# Substitutions in a minibinder against an N-acetyltransferase domain-containing protein

The target is an N-acetyltransferase domain-containing protein.

Target sequence: MPNLETSRLLLRRWTERDILPMSRINADPEVMQWIGDGTTRTEDQTKVFIERCEEMWETQGFGLFAVEIRETGELAGFVGLSVPTFLPEVMPSVEIGWRLGRWFWGKGIATEAAKGTLHFGFENCNLNEILSICQIGNSASERIMQKLGMYFERETIDWSCGRRVRVYAVKRQNFTV

Starting binder: MVKFTDEEKEEIYQRLKESAKKRGIKVNRKKFLKYYKKVMDIYKKYPSPERDGLVDPKVMANEVLKRILDEEN

A model of the two together, with the target as the first chain:
């Protein structure tokens, strides 16, 4: 699978060198508060996560990109595509999601990465619609969804954790890069 | 891949029964196994690295209950 480049970012496959920087991101309660039940992740859990990311790329042809800052080589987090199995009512639609370390917030990085990933999903994966899902209260992620041109579709419940979520959507014919 | 031991599968069933009872829904082992298999087939068909790592017996019981509610009510 080819890497994707944006002005500041390299969206790439995962390597073992990503385990430690990604585990630091996943250990941050401020980052994780809006994910599932808000529980942080261990280094071992992060290693398994990365192994499964690479398995998904190999079997599905899409997945979660490691987001690298081109200028510094730092791992900023991830952006990518997956089927939201926790929300059966929208399946088998594909969602886009992201997670960045706090040091990278407020710089437009998630929006930049997500735009490249939406283009990949529509053009390379031939998707016709992509969703994005955020917990109620996660206004930073919701703002990014709005900046991407996604429209609010519905509010529902993530039954895996009992938290309320909002679903945004964008269709291929309405996506402008 | 999401997988459970026999002990974890029994825990999922007991948690499901408790949650369903609070909603006035009776779940026997046959109904549990039917919907448990449906959820496991979904996870096999649609790998999710972020979400699959969060699926423990509590989460799985909630997913099975959601499936029962969606398909039978």
């Amino acid at each position: 699978m080819p890497n994707l480049e944006t002005s500041r970012l390299l969206l790439r496959r995962w390597t073992e060198r990503d385990i430690l920087p990604m585990s630091r991101i996943n250990a941050d309660p401020e980052v994780m508060q809006w994910i599932g039940d808000g529980t942080t992740r261990t280094e071992d859990q992060t290693k398994v996560f990365i192994e499964r990311c690479e398995e998904m790329w190999e079997t599905q042809g899409f997945g979660l990109f490691a987001v690298e800052i081109r200028e510094t080589g730092e791992l900023a987090g991830f952006v990518g595509l997956s089927v939201p199995t926790f929300l059966p009512e929208v399946m088998p639609s594909v969602e886009i999601g992201w997670r960045l370390g706090r040091w990278f917030w407020g710089k437009g990085i998630a929006t930049e990465a997500a735009k490249g990933t939406l283009h990949f999903g529509f053009e390379n994966c031939n998707l016709n619609e992509i969703l994005s899902i955020c917990q109620i209260g996660n206004s930073a992620s919701e703002r990014i969804m709005q900046k991407l041109g996604m429209y609010f579709e519905r509010e529902t419940i993530d039954w895996s954790c009992g938290r309320r979520v909002r679903v945004y959507a964008v269709k291929r014919q309405n996506f402008t890069v | 891949m999401v997988k459970f031991t026999d002990e974890e599968k029994e825990e999922i069933y007991q948690r499901l029964k408790e949650s369903a009872k609070k909603r006035g829904i009776k779940v026997n082992r046959k109904k549990f196994l039917k919907y448990y298999k449906k959820v496991m087939d979904i996870y096999k068909k649609y790998p999710s690295p972020e979400r699959d790592g969060l699926v423990d017996p509590k989460v799985m019981a909630n997913e099975v209950l959601k499936r029962i509610l969606d398909e039978e009510n």

All structures and effects on binding here are computed, not measured, and reflect how a structure prediction model rates the interface.

## I42L, Y46L, L54S and N62G

Together, I42L, Y46L, L54S and N62G are predicted to destabilize the complex greatly relative to the starting binder, which remains the reference (the best design so far). In the reference, binder I42 and Y46 share a target patch made of V83, T85, M91 and P92. Binder L54 rests on target R41, and binder N62 hydrogen-bonds to the backbone of target W159. The variant cannot be placed reliably, so the damage cannot be traced to any one site.

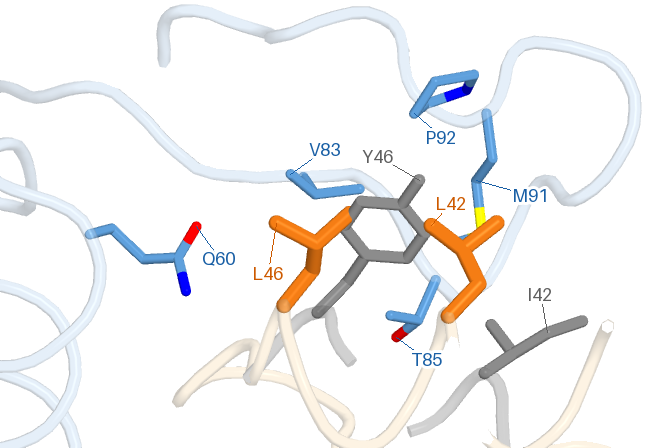
Y46L and I42L beside target V83, T85, M91 and P92, with old side chains gray, new ones orange and target residues blue. The close-ups each come from a single predicted structure, whose polar contacts are dashed; the text counts only contacts that most of the models share.

## P49L and E50I

P49L with E50I gives a large predicted loss and is not kept. In the reference loop, binder P49 nestles against target F49, R52, C53 and M56, while binder E50 forms a salt bridge with target R99. Isoleucine cannot pair with that charge, and replacing proline may loosen the loop, but the variant's position is too uncertain to confirm either idea.

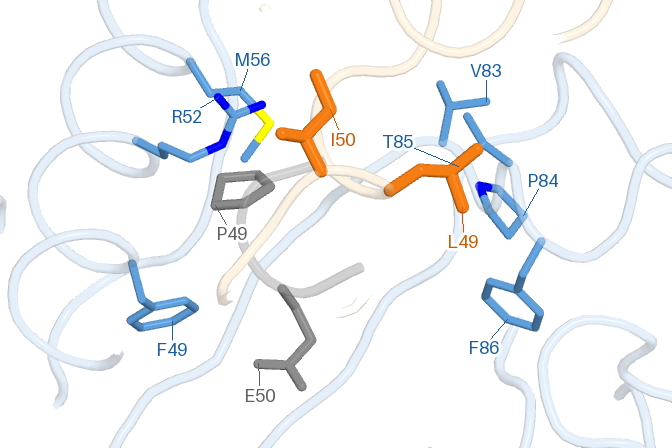
P49L and E50I laid onto the earlier pose, near target F49, R52, M56 and F86.

## S48F, K66H and R67M

The design carrying S48F, K66H and R67M is expected to be a much stronger binder and becomes the reference. In binder helix 3, R67 only grazes target P88, whereas M67 lies against target W159. H66 keeps its predecessor's contact with W159 but gives up a salt bridge to target E89. Binder E63 also reaches W159, and binder N62 gains packing and a backbone hydrogen bond at target S160. In the loop, F48 just brushes target S82 and V83.

Better packing around the tryptophan, helped by a flexible, nonpolar methionine, is a plausible cause, although no substitution is tested alone.

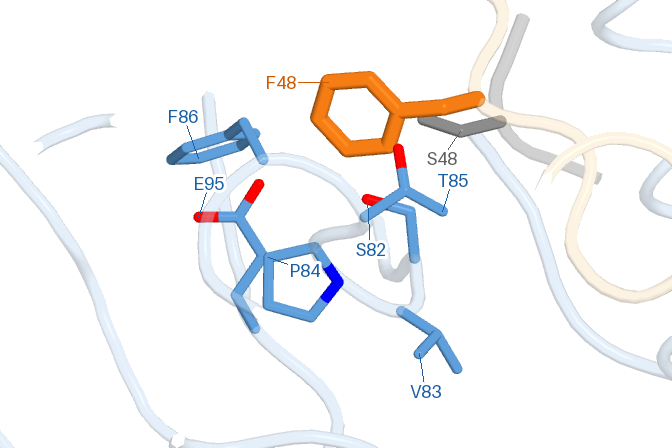
S48F with target S82, V83, T85 and F86.

## V59L and H66L

V59L and H66L, both in helix 3, are predicted to impair binding severely, so the reference stands. L66 still meets target W159, but L59 loses valine's contact with target S160. Binder N62 also lets go of S160, and binder E63 of W159. The longer leucine at 59 may unseat the helix, a cost that a new salt bridge from binder E50 to target R41 apparently cannot offset.

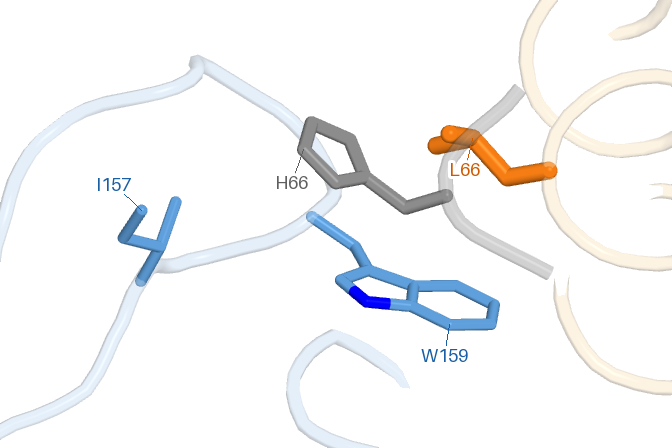
H66L beside target I157 and W159.

## V2G, F48W, H66A and D70G

Combining V2G, F48W, H66A and D70G brings a large predicted loss, and none is retained. W48 finds target F86 and A66 touches target P88 and W159, but G70 loses W159 and G2 loses a faint contact with target R52. Binder R51, V59 and E63 lose their packing on target F86, S160 and W159, respectively. Some contacts form elsewhere, yet trimming helix 3 may weaken its fit, especially as glycine tends to destabilize helices.

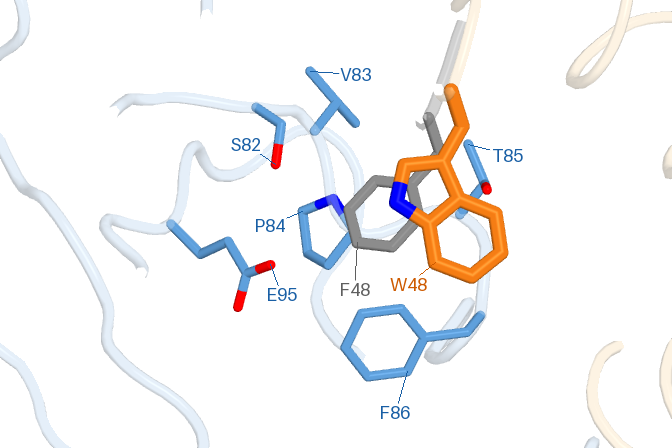
F48W near target V83, T85, F86 and E95.

## Y43E, F48Q, R51L and V59D

With Y43E, F48Q, R51L and V59D, the design is expected to bind far more weakly and is set aside. E43 gains a hydrogen bond to target T85, and Q48 forms others with target R52 and V83. However, L51 gives up arginine's salt bridge to target D158, hydrogen bond to S160 and packing on F86. D59 puts a negative charge near target D37, where valine had rested on target S160. Repulsion and the lost charge pair may outweigh the added bonds.

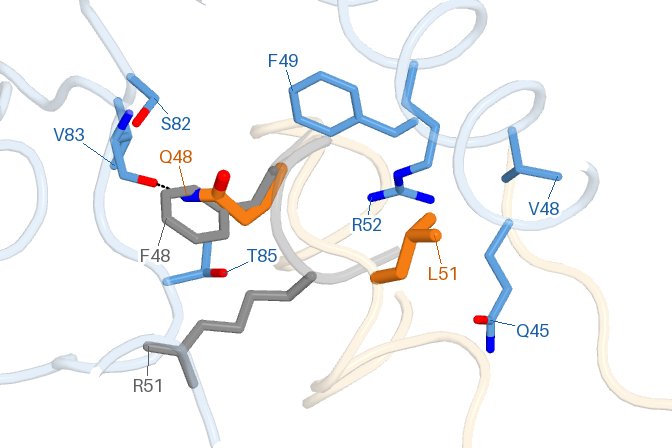
F48Q and R51L with target F49, R52, V83 and T85.

## M1L, E50K, K58I and V59L

M1L, E50K, K58I and V59L are predicted to destabilize the complex sharply, leaving the reference unchanged. Beforehand, the binder's M1 backbone hydrogen-bonds to target R52, K58 skims target D37, V59 contacts target S160, and E50 has no consistent partner. No dependable arrangement emerges afterward. V59L now appears in two unfavorable designs, which makes it a suspect without isolating it.

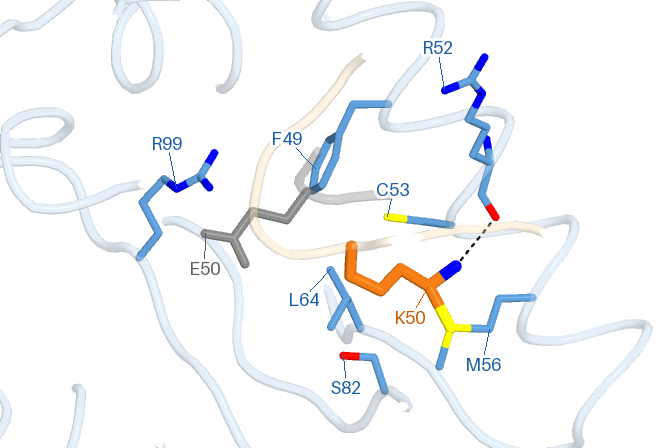
E50K among target F49, R52, M56 and R99.

## L54I and M67K

The pair L54I and M67K produces a large predicted loss and is dropped. I54 sits more firmly on target R41 than leucine does, but K67 leaves target W159. Although binder H66 gains a hydrogen bond to W159, binder V59, N62 and E63 lose packing along that target loop. A charged side chain at 67 seems to suit this aromatic surface less well than methionine.

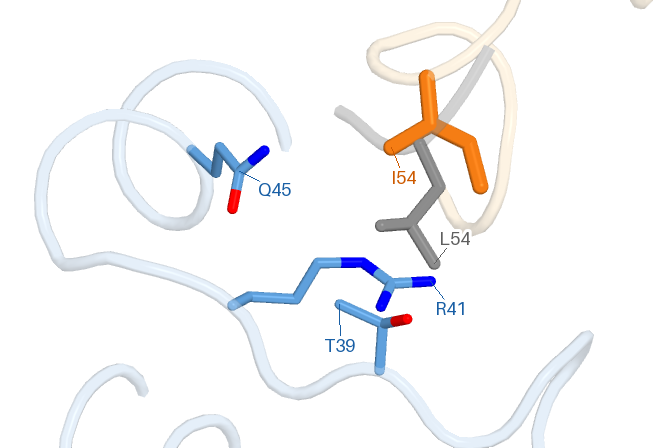
L54I beside target T39, R41 and Q45.

## P47D, L54V and N62S

P47D, L54V and N62S are predicted to impair binding greatly and are not carried forward. In the reference, binder P47 leans on target Q60, L54 lightly touches target R41, and N62 both packs against target S160 and bonds to its backbone. Serine may be too short to do the same, but the model cannot place this variant with confidence, so the cause stays open.

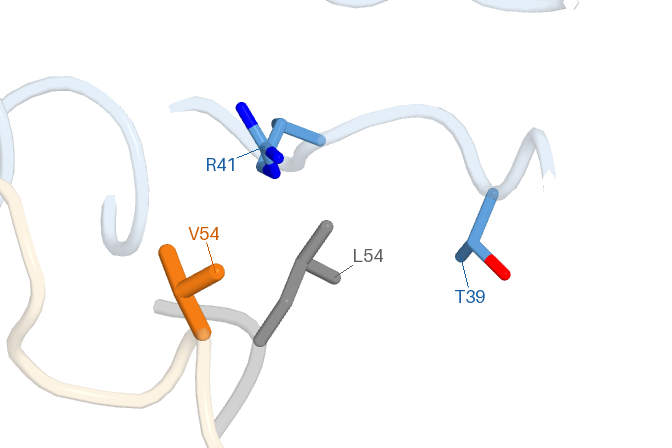
L54V laid onto the earlier pose, with target T39 and R41.

## F48N and M67L

Introducing F48N and M67L is expected to make a much weaker binder, and the reference holds. N48 adds a hydrogen bond to the backbone of target V83, and binder E50 pairs with target R41. Meanwhile, L67 fails to keep methionine's contact with target W159, and binder N62 stops packing against target S160. Hydrophobicity alone may be insufficient at 67, where methionine's unbranched reach could matter.

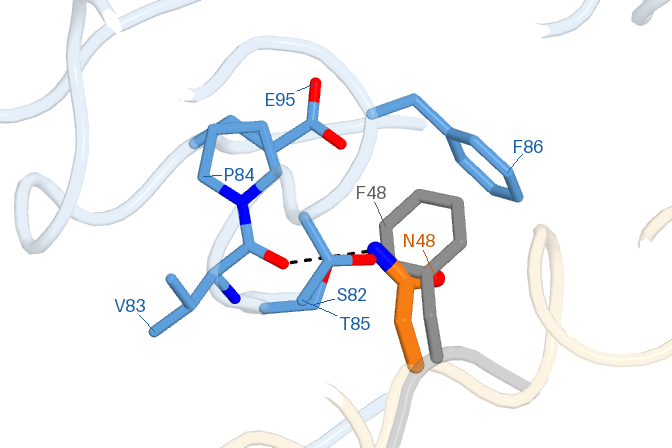
F48N near target S82, V83 and T85.

## K45F and Y46W

For K45F and Y46W, the result is a large predicted loss, and both are discarded. They lie where binder helix 2 runs into the loop. The original K45 backbone hydrogen-bonds to target Q60, and Y46 fits against target V83, T85 and M91. Tryptophan may be too bulky for that patch, though there is no trustworthy pose to show it.

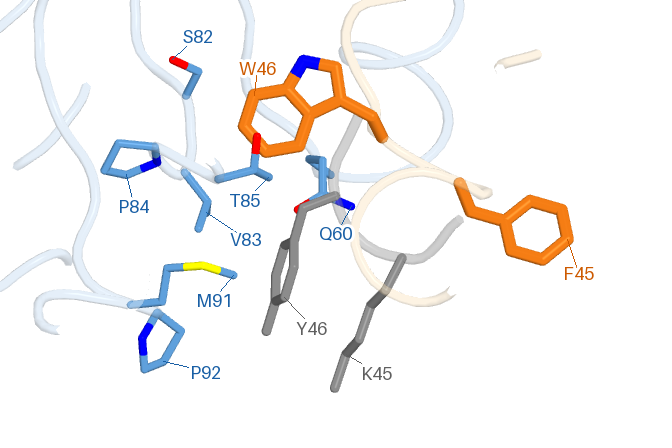
Y46W and K45F laid onto the earlier pose, near target Q60, V83, T85 and M91.

## E50R, K58W and E63D

E50R, K58W and E63D are predicted to destabilize the complex strongly, so the reference stays. Of the residues replaced, binder E63 is the most engaged, lying against target W159 and S160 and bonding to the S160 backbone. Binder E50 and K58 make little or no contact. The shorter aspartate might not span the gap, but the variant's placement is unresolved.

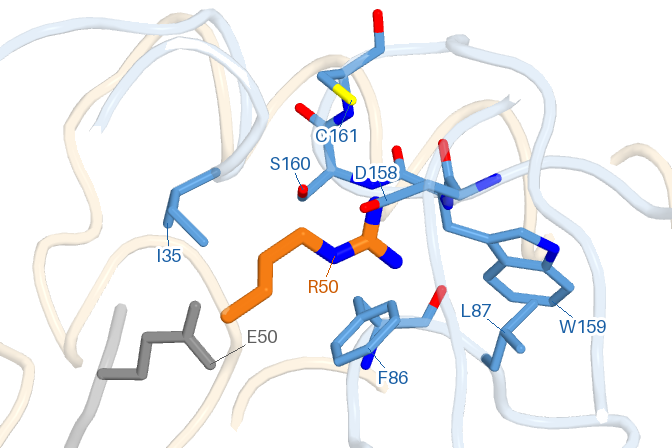
E50R laid onto the earlier pose, with target F86, D158, W159 and S160.

## R51H and H66I

A design with R51H and H66I is expected to bind much more weakly and is not adopted. Binder R51 engages target F86, D158 and S160 in the reference, while H66 rests on target W159. Histidine, being shorter and mostly neutral, is unlikely to reproduce arginine's salt bridge. With no reliable model of the new complex, the contacts cannot say which substitution matters.

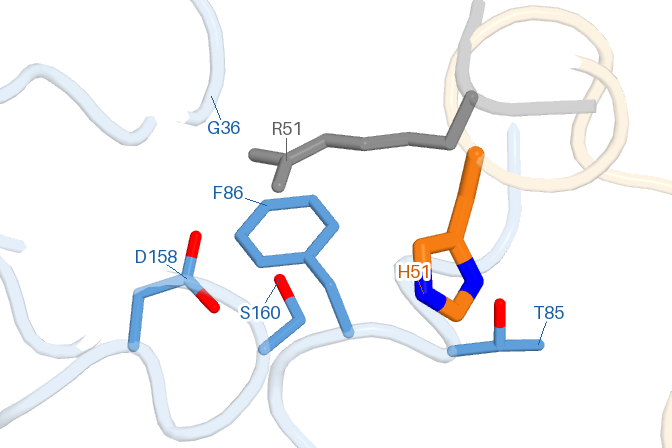
R51H beside target F86, D158 and S160.

## E18K and E63M

E18K and E63M are predicted to improve binding greatly, and this design becomes the reference. Position 18, in binder helix 1, has no lasting target contact with either side chain. In helix 3, M63 gives up glutamate's hydrogen bond but keeps target W159 and S160 and extends to F86 and P88. Binder I42 also gains contact with P88. Methionine plausibly suits this largely nonpolar patch better than a carboxylate, though an indirect contribution from E18K cannot be excluded.

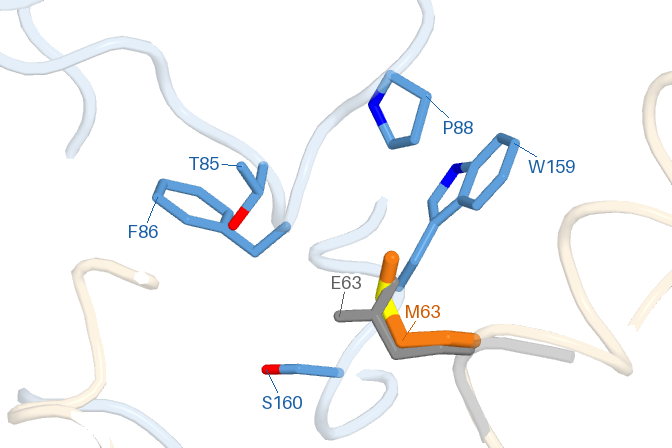
E63M among target F86, P88, W159 and S160.

## M1Q, Y43R, G53A and M63G

M1Q, Y43R, G53A and M63G add up to a large predicted loss and are not kept. G63 retains only a glancing contact with target P88, R43 loses target T85, and Q1 loses a light touch on target R52. The binder shifts, bringing A53 onto target F86 while I42 leaves target T85 and P88. Removing the methionine side chain probably contributes, given how much surface it covers.

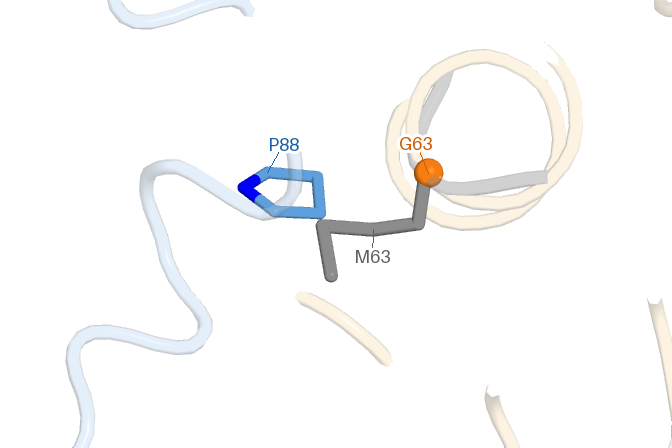
M63G beside target P88, with the old binder laid onto the new pose.

## P49V, E50S, R51S and D52N

The consecutive loop substitutions P49V, E50S, R51S and D52N are predicted to stabilize the complex, and all four enter the reference. Binder P49 has no stable partner by this stage, whereas V49 meets target F49 and R52. S50 stays against target F86 and removes a negative charge that sat near target E95.

S51 trades arginine's contacts, including the salt bridge to target D158, for a hydrogen bond to target E95 and another, through its backbone, to target R99. N52 gives up salt bridges to target R41 and R99, but bonds to target D158, touches F86 and holds R41 through its backbone. Binder L54 moves from R41 to target V48. Neutral hydrogen-bonding groups may fit this mixed-charge surface better, though the gain belongs to the set as a whole.

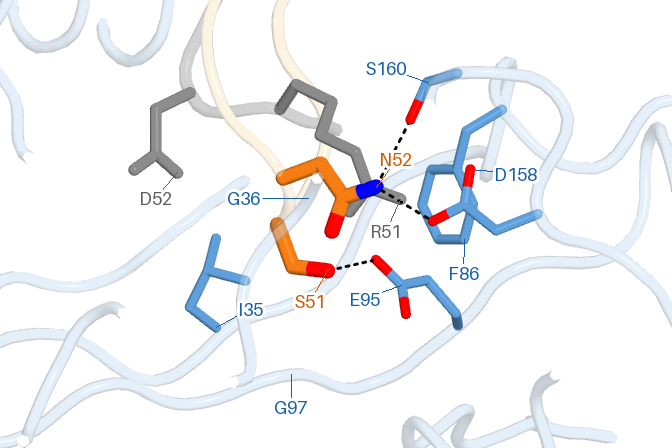
R51S and D52N near target F86, E95 and D158, with the old binder laid onto the new pose.

## I42V, F48V, L54I and N62H

I42V, F48V, L54I and N62H are predicted to impair binding heavily, so the reference is retained. Binder F48 now spreads across target E55, M56, T59 and Q60, whereas valine there merely grazes target R52 and T85. I54 keeps target Q45 and V48 but loses target F49. H62 touches target S160 and C161 without asparagine's hydrogen bond, and binder S51 loses its bond to target E95. Since V42 preserves isoleucine's contacts, the other three substitutions are likelier causes.

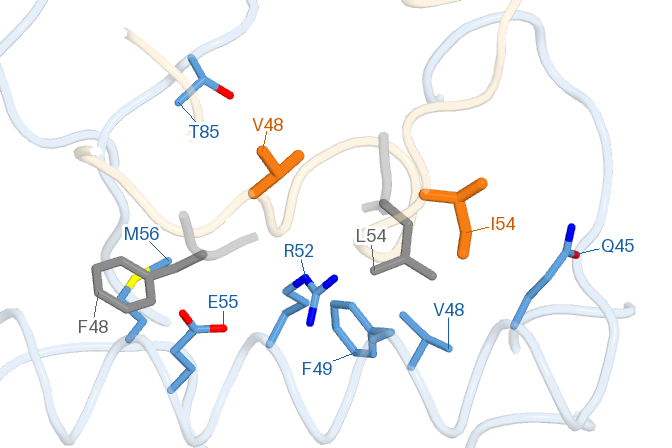
L54I and F48V with target Q45, V48, F49, R52, E55 and M56.

## S48F, K66H, R67M, E18K, E63M, P49V, E50S, R51S and D52N together

The best design overall carries these nine substitutions. Its interface is modelled with confidence, and it is expected to be a far stronger binder than the starting sequence.

Final binder: MVKFTDEEKEEIYQRLKKSAKKRGIKVNRKKFLKYYKKVMDIYKKYPFVSSNGLVDPKVMANMVLHMILDEEN

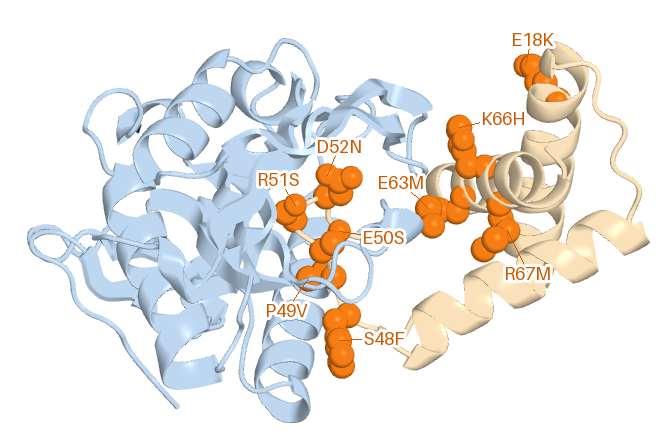
The whole final complex, with the target pale blue, the binder pale orange and side chains that differ from the start as orange spheres.

The predictions favor a helix 3 that covers target W159 and S160, with methionines at binder positions 63 and 67, a compact valine at 59 and a hydrogen-bonding asparagine at 62. Binder H66 and D70 complete the packing on W159. Nearby, binder I42, Y43 and Y46 supply nonpolar and aromatic surface for the target patch of V83, T85 and M91.

In the binder loop, they favor phenylalanine at 48, valine at 49 and leucine at 54 against the target's helical face from Q45 to Q60. Small, neutral polar residues at binder positions 50 to 52 suit the region around target F86, E95, R99 and D158.

The predictions disfavor designs with leucine or aspartate at binder position 59, lysine or leucine at 67, glycine or aspartate at 63, or replacements for Y46, L54 or N62. These substitutions all come in combinations, so each is a caution and not a firm rule. Added hydrogen bonds or salt bridges do not rescue any design that loses helix 3 packing around target W159 and S160.